Editing a nanobody against PilZ

The nanobody covers a patch of strands and loops on the pilus assembly protein PilZ from Methylococcales. Its CDR3 pairs with a strand near the target's N-terminus, while CDR1 and CDR2 lie against neighboring hydrophobic and charged side chains. All structures and outcomes here come from a computational model, so they are plausible predictions that no experiment has checked.

Target: MSVQRDLEILSITINDLDELHRSYMPFIINGGLFLPTKSTYPLNYELFILLRLIDHPERLSINGKVIWITPGNSENYRVQGVGIQFYNDTNSTIKFKIENLLSTHLNCMQATYTM

Starting nanobody: EVQLQASGGGLVQAGGSLRLSCAASGRITSDNIMAWFRQAPGKEREFVTAIYLGLGVTSYTDSVKGRFTISRDNAKNTVYLEMNSLKPEDTAVYYCATSSGDITLSVRERGVYEYWGQGTQVTVSS

The two are predicted to dock like this:
Amino acid sequence: MSVQRDLEILSITINDLDELHRSYMPFIINGGLFLPTKSTYPLNYELFILLRLIDHPERLSINGKVIWITPGNSENYRVQGVGIQFYNDTNSTIKFKIENLLSTHLNCMQATYTM
Amino acid sequence: EVQLQASGGGLVQAGGSLRLSCAASGRITSDNIMAWFRQAPGKEREFVTAIYLGLGVTSYTDSVKGRFTISRDNAKNTVYLEMNSLKPEDTAVYYCATSSGDITLSVRERGVYEYWGQGTQVTVSS
Repeated sequence: MSVQRDLEILSITINDLDELHRSYMPFIINGGLFLPTKSTYPLNYELFILLRLIDHPERLSINGKVIWITPGNSENYRVQGVGIQFYNDTNSTIKFKIENLLSTHLNCMQATYTM
Repeated sequence: EVQLQASGGGLVQAGGSLRLSCAASGRITSDNIMAWFRQAPGKEREFVTAIYLGLGVTSYTDSVKGRFTISRDNAKNTVYLEMNSLKPEDTAVYYCATSSGDITLSVRERGVYEYWGQGTQVTVSS
């Protein structure tokens, strides 16, 4: 049997700019998103992401890799979840789309899920 | 607005094969995710596999990898589950499900799916 690449698929929907800003991880090569979740994933776990952004009626698709974990009993009341680095995004198309959306967010100085 | 009809179940001996079909009617597009779940007696409904219709990307639960294959025929709005090397532990009612909604969850989670079929029984005898 020929086996297709088998990745866990995450459907991610971000409905507004404040949530996009809180989720976005700009310091990661190719960018990344923090997903609030109680599901556990190890570091370097690979995922396929179906991403719906506020200005896109159709899902965007991209590969992701877990590079950040916030545990459920975080000392600073941080939201439990995982940070996912984008990869296989030729020409940083997803990073560019997110940063373009966020350019209209006045200060980007508000706290995020990952600081 | 979406109706799902699962079929192809039956009784089969361990080591055998079955092919399940899930035909969808109503609003199905390439944006939909289609999945199979199963429920054994006394157990919670559990994820088996999913496919994103737009790109054909698939995900499988560990216990079926290498034995089960999900596939699609977008022209017929139908997905298939080819089940090989069946084990008694695969005995369950198999349900198909679909979503195009905005819920942010892994496709393994039941809460992703808006519409569910009636299910088809698979029984694997030892």

Numbering runs sequentially along each chain, with no antibody scheme. Every edit is to the binder, and each variant is made from and compared with the working design, the best one so far.

1. Does S106->V make the nanobody a weaker binder of PilZ? Prediction: not weaker, just about equivalent. This CDR3 serine hydrogen-bonds to target E8, whereas valine rests against target L10. Trading a polar contact for a hydrophobic one, with some gains and losses elsewhere, seems to come out even. The serine stays.

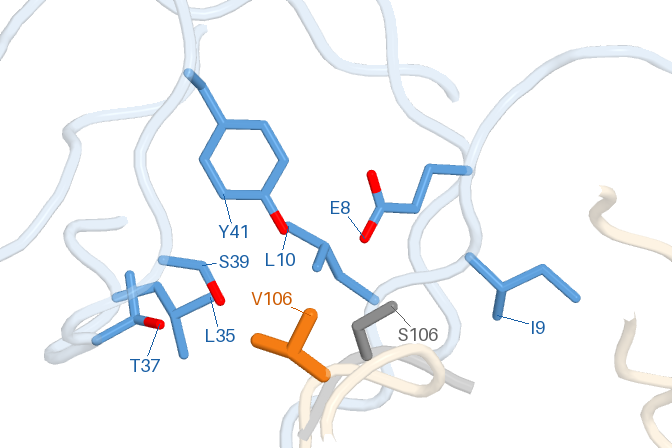
S106->V near target E8, I9 and L10, with the old side chain in gray, the new one in orange and target residues in blue. Throughout, dashed lines are the polar contacts of just the one model drawn; the text goes by what most predictions agree on, which may be fewer bonds.

2. Does the V57->F variant gain or lose affinity? Prediction: it loses a great deal. In CDR2, valine nestles against target I9 and F48; with phenylalanine, the model finds no reliable placement for the binder. The ring is probably too large for this hydrophobic spot, and the edit is dropped.

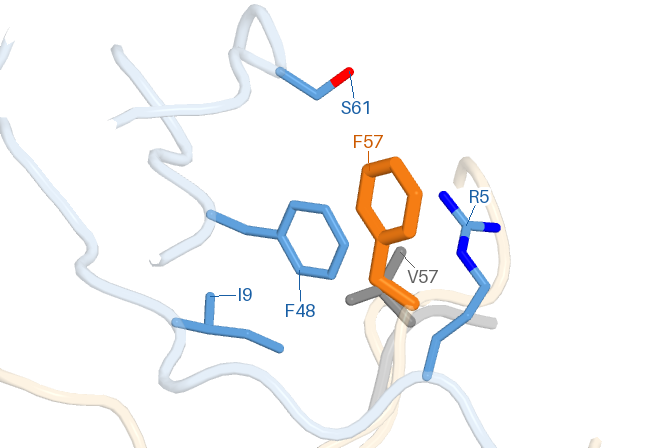
V57->F with target I9, F48 and S61.

3. Does E109->G weaken binding? Prediction: yes, it does. The CDR3 glutamate only grazes target S39, yet the glycine variant has no dependable binding mode. So faint a contact does not explain the loss, though glycine may make the loop too flexible. The glutamate stays.

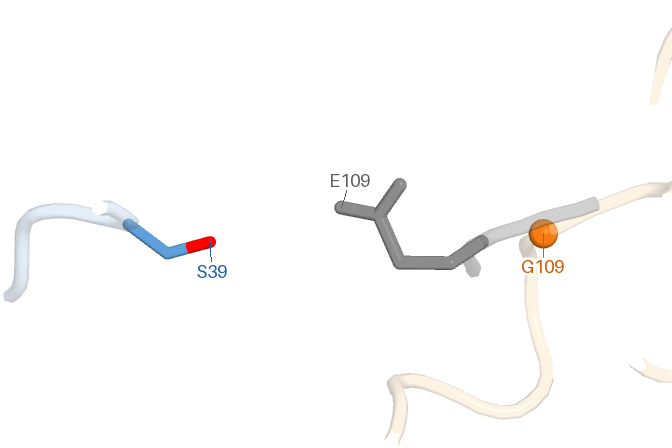
E109->G beside target S39.

4. Is the G54->R variant at least as good as the working design? Prediction: yes, and it surpasses it. The CDR2 glycine makes no lasting contact. Arginine lies along target E58, forms a salt bridge with it and hydrogen-bonds to the backbone of target R59, to which binder D31 also gains a bond. A long, positive side chain appears well matched to this loop's acid and exposed backbone. This variant becomes the working design.

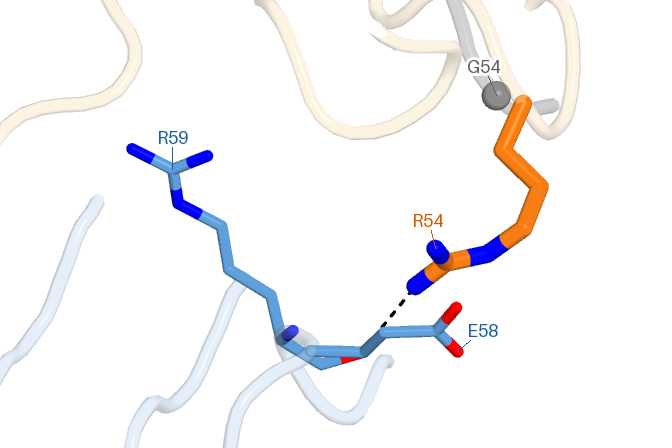
G54->R with target E58 and R59.

5. Does L55->P hurt binding? Prediction: yes, it hurts. The CDR2 leucine brushes target F48 and S61. Proline sits more firmly on F48, and binder I33 and Y52 gain contact with target R59, but binder R54 loses its hydrogen bond to that residue's backbone. Proline's rigid ring may reshape the loop at its neighbor's expense. The leucine stays.

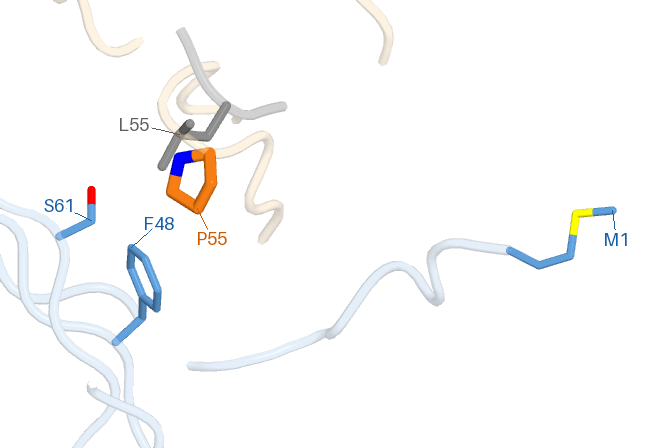
L55->P with target F48 and S61.

6. How does D102->W rate for binding? Prediction: very harmful, most likely. The CDR3 aspartate forms a salt bridge with target R52, touches target T13 and hydrogen-bonds to it through the binder's backbone. With tryptophan, no trustworthy complex emerges. Losing the charge and adding bulk could both contribute, and the edit is discarded.

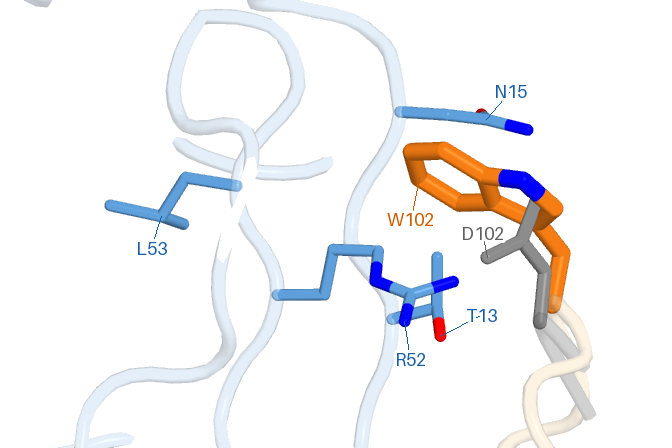
D102->W with target T13, N15 and R52.

7. Does T104->V/R108->F make this a weaker binder? Prediction: yes, far weaker. In CDR3, T104 leans on target I12 and hydrogen-bonds to the backbone of target T13, while R108 only skims target E8. The variant cannot be placed with confidence, and this pair alone does not reveal which edit is responsible. Neither is kept.

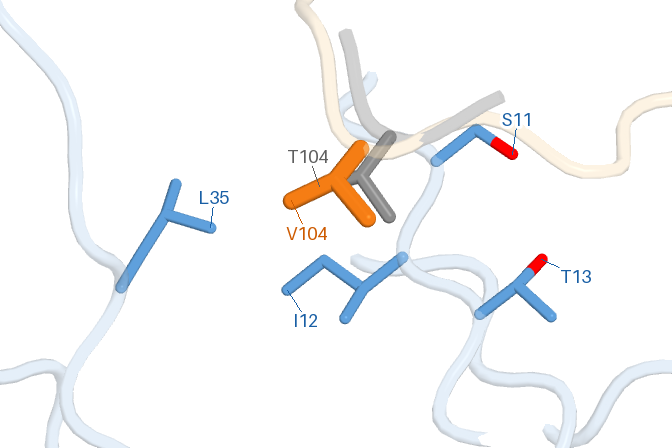
T104->V with target S11, I12, T13 and L35.

8. Does T104->V on its own gain or lose affinity? Prediction: it loses heavily. The binder again lacks a reliable placement, so this edit is enough to account for the previous result. Valine has nearly the shape of threonine and could presumably still meet target I12, but it has no hydroxyl to offer the backbone of target T13. That hydrogen bond looks important, and the threonine stays.

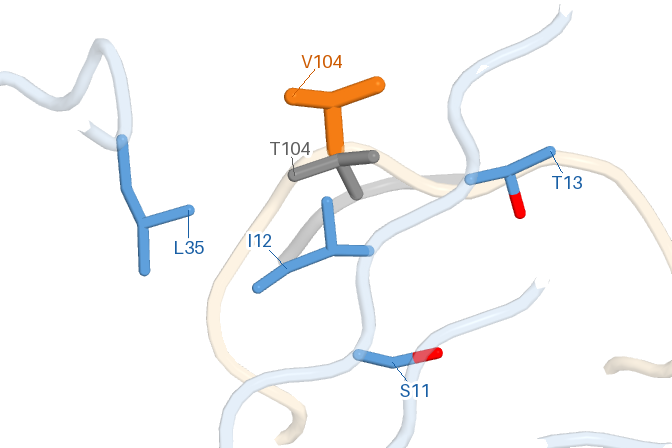
T104->V as a single edit, with target I12, T13 and L35.

9. Does D102->F weaken binding? Prediction: yes, it does. Phenylalanine preserves this CDR3 position's backbone hydrogen bond to target T13 and lies against both T13 and target R52, but the salt bridge to R52 is gone. Together with the tryptophan result, this suggests that an aromatic ring is a poor substitute for negative charge here. The aspartate stays.

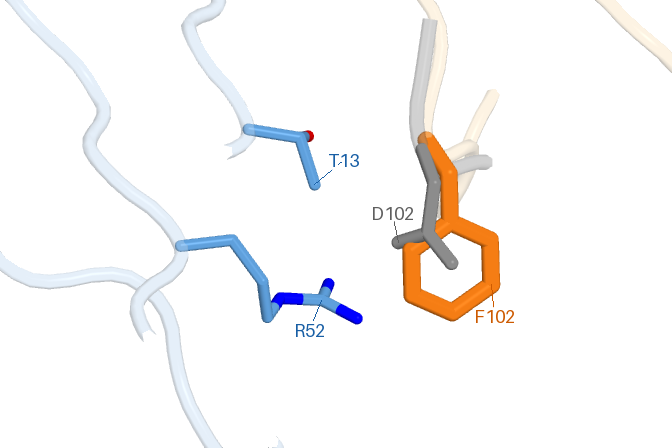
D102->F with target T13 and R52.

10. Does the D31->T variant measure up to the working design? Prediction: no, it falls far short. This CDR1 aspartate forms salt bridges with target R52 and R59, rests against the loop at target E58 and R59, and hydrogen-bonds with R59. Threonine leaves the model without a convincing complex, probably because a neutral side chain cannot balance the arginines. It is not carried forward.

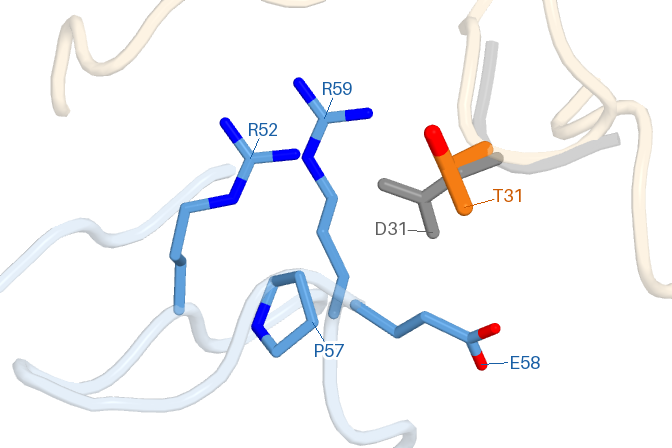
D31->T with target R52, E58 and R59.

11. Does S99->T hurt binding? Prediction: no, it helps greatly. Serine and threonine alike make only glancing contact with target R59 from CDR3, but binder I33 and Y52 now press against that arginine. The added methyl group may steady the surrounding loops. The contacts explain little, however, since the same gains accompany L55->P. The variant, carrying R54 and T99, becomes the working design.

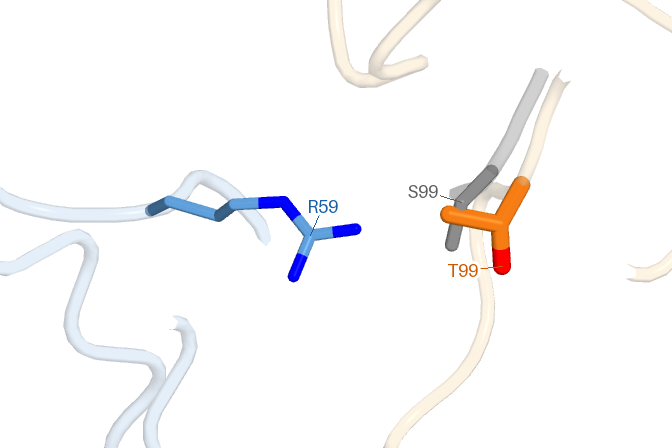
S99->T beside target R59.

12. How does T58->Y/T99->V rate for binding? Prediction: harmful, most likely. In CDR2, T58 lightly touches target D6, L7 and I9, whereas tyrosine packs and hydrogen-bonds with target Q4. Valine at 99 loses the faint contact with target R59. Binder I103 gains contacts with target S11 and T13, but binder D31 and I33 each give up a contact with R59, and binder G101 one with target R52. A looser hold on the arginines may outweigh the gains, though neither edit can be singled out. Both are dropped.

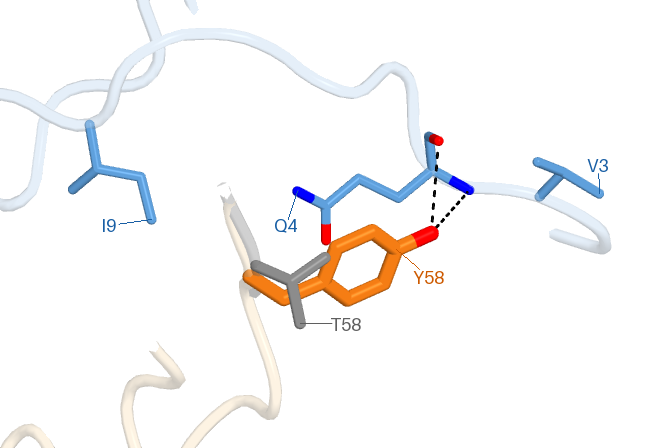
T58->Y with target V3, Q4 and I9.

13. Does D102->F make a weaker binder now that T99 is present? Prediction: yes, a much weaker one. The ring again meets target T13 and R52 at the cost of the salt bridge. This time the losses spread: binder I33 comes away from target R59, binder R54 no longer lies along target E58, and binder G101 loses its backbone bond to R52. The aspartate may help position its neighbors, and it stays.

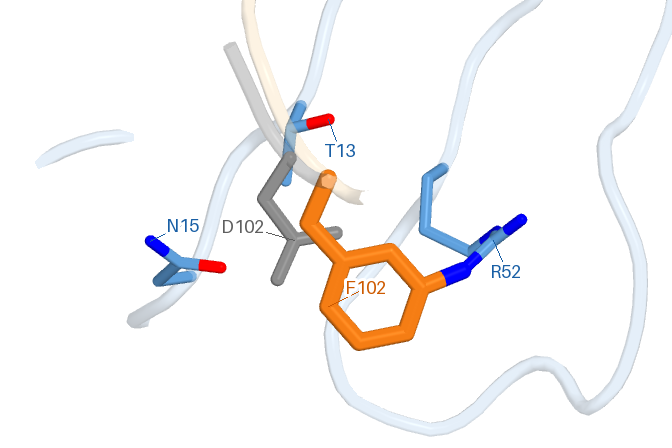
D102->F with target T13, N15 and R52.

14. Does the Y52->K/S100->D variant gain or lose affinity? Prediction: it loses a great deal. Binder Y52 in CDR2 covers target L50 and R59, and binder S100 in CDR3 hydrogen-bonds through its backbone to target R52. With both replaced, the binding mode is uncertain. Lysine could repel R59 and aspartate could disturb CDR3, but their effects cannot be separated. Neither is kept.

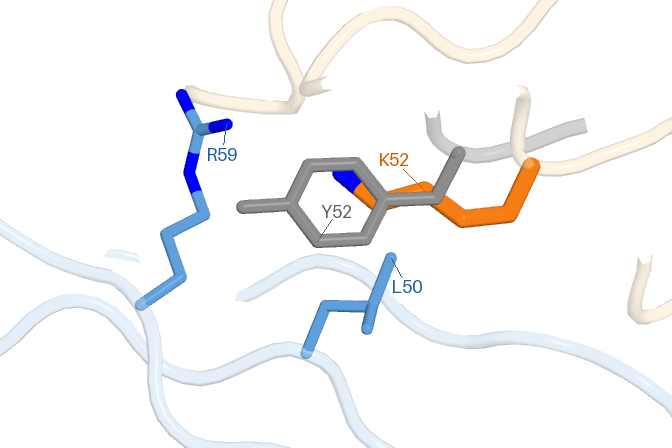
Y52->K with target L50 and R59.

15. Does Y52->E weaken binding? Prediction: yes, severely. Although glutamate could in principle pair with target R59, the model cannot settle on a complex. Neither charged replacement offers the flat face that tyrosine lays on target L50 and R59, so the position probably needs that packing more than a charge. The tyrosine stays.

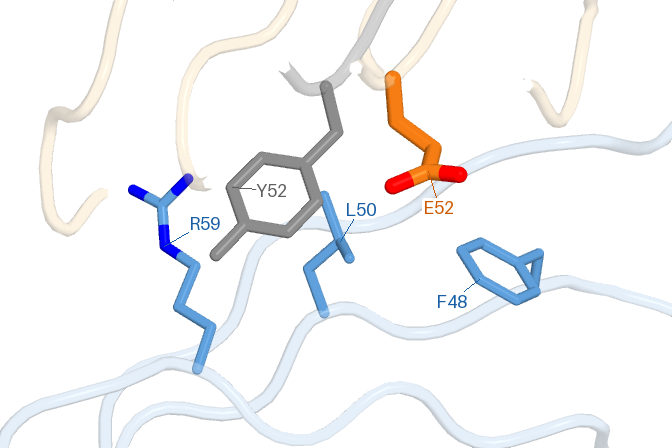
Y52->E with target F48, L50 and R59.

16. Is the D31->E/V112->Y variant at least as good as the working design? Prediction: yes, it is better. In CDR1, glutamate retains the salt bridges to target R52 and R59, though it comes close to the like charge of target E58. In CDR3, valine has no stable contact, whereas tyrosine rests on target S11 and hydrogen-bonds to S11 and R59. Binder I33 and D102 lose packing with target L50 and T13, respectively. The tyrosine's reach is a plausible source of the gain, but neither edit is tested alone. Both enter the working design.

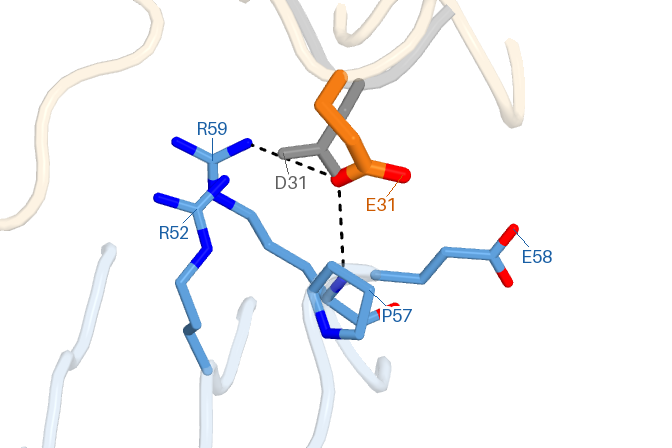
D31->E with target R52, E58 and R59.

17. Does T29->S/R108->Y hurt binding? Prediction: no, binding is essentially unchanged. Neither threonine nor serine at CDR1 position 29 engages the target steadily, and tyrosine at CDR3 position 108 lies against target E8 as arginine does. Binder S106 loses a hydrogen bond to the backbone of target I9, with no evident cost. Both edited positions seem tolerant, and the working design stays as it is.

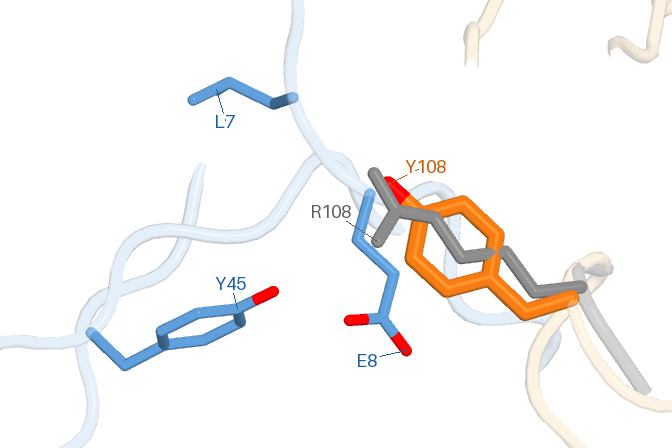
R108->Y with target L7, E8 and Y45.

The best design overall is variant 16, which carries D31->E/G54->R/S99->T/V112->Y. It has a confidently modelled interface and is predicted to bind far better than the starting nanobody.

Final nanobody: EVQLQASGGGLVQAGGSLRLSCAASGRITSENIMAWFRQAPGKEREFVTAIYLRLGVTSYTDSVKGRFTISRDNAKNTVYLEMNSLKPEDTAVYYCATTSGDITLSVRERGYYEYWGQGTQVTVSS

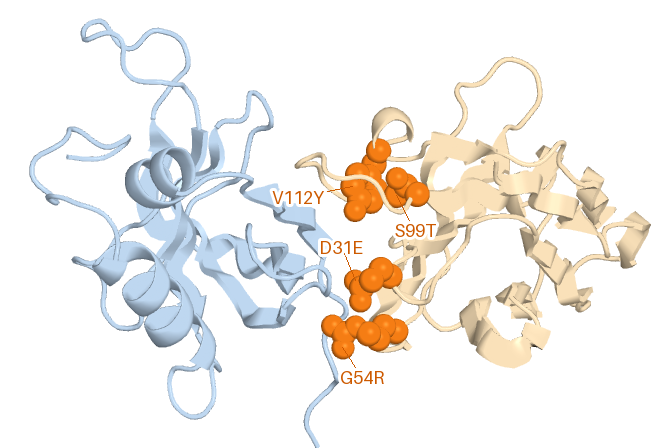
The whole final complex, with the target in pale blue, the binder in pale orange and the side chains that differ from the start as orange spheres.

What does PilZ want from a binder? The predictions favor acids at binder positions 31 and 102, facing the target's arginines: aspartate or glutamate at 31 for R52 and R59, and aspartate at 102 for R52. They also favor arginine at 54 for target E58, tyrosine at 52 over target L50 and R59, and a compact valine at 57 against target I9 and F48.

In CDR3, binder L105 and V107 pair backbone to backbone with target S11 and I9, and the model favors a hydroxyl at 104 to bond with the backbone of target T13. Threonine is preferred at 99, probably for indirect reasons, and tyrosine at 112 looks useful, although it is seen only together with E31. Positions 29, 106 and 108 appear to allow some variation.

The predictions argue against removing either acid or the hydroxyl at 104, placing aromatic rings at 57 or 102, or putting a charge at 52. They also disfavor proline at 55 and glycine at 109, which may upset loop shape even where the original side chain makes little contact.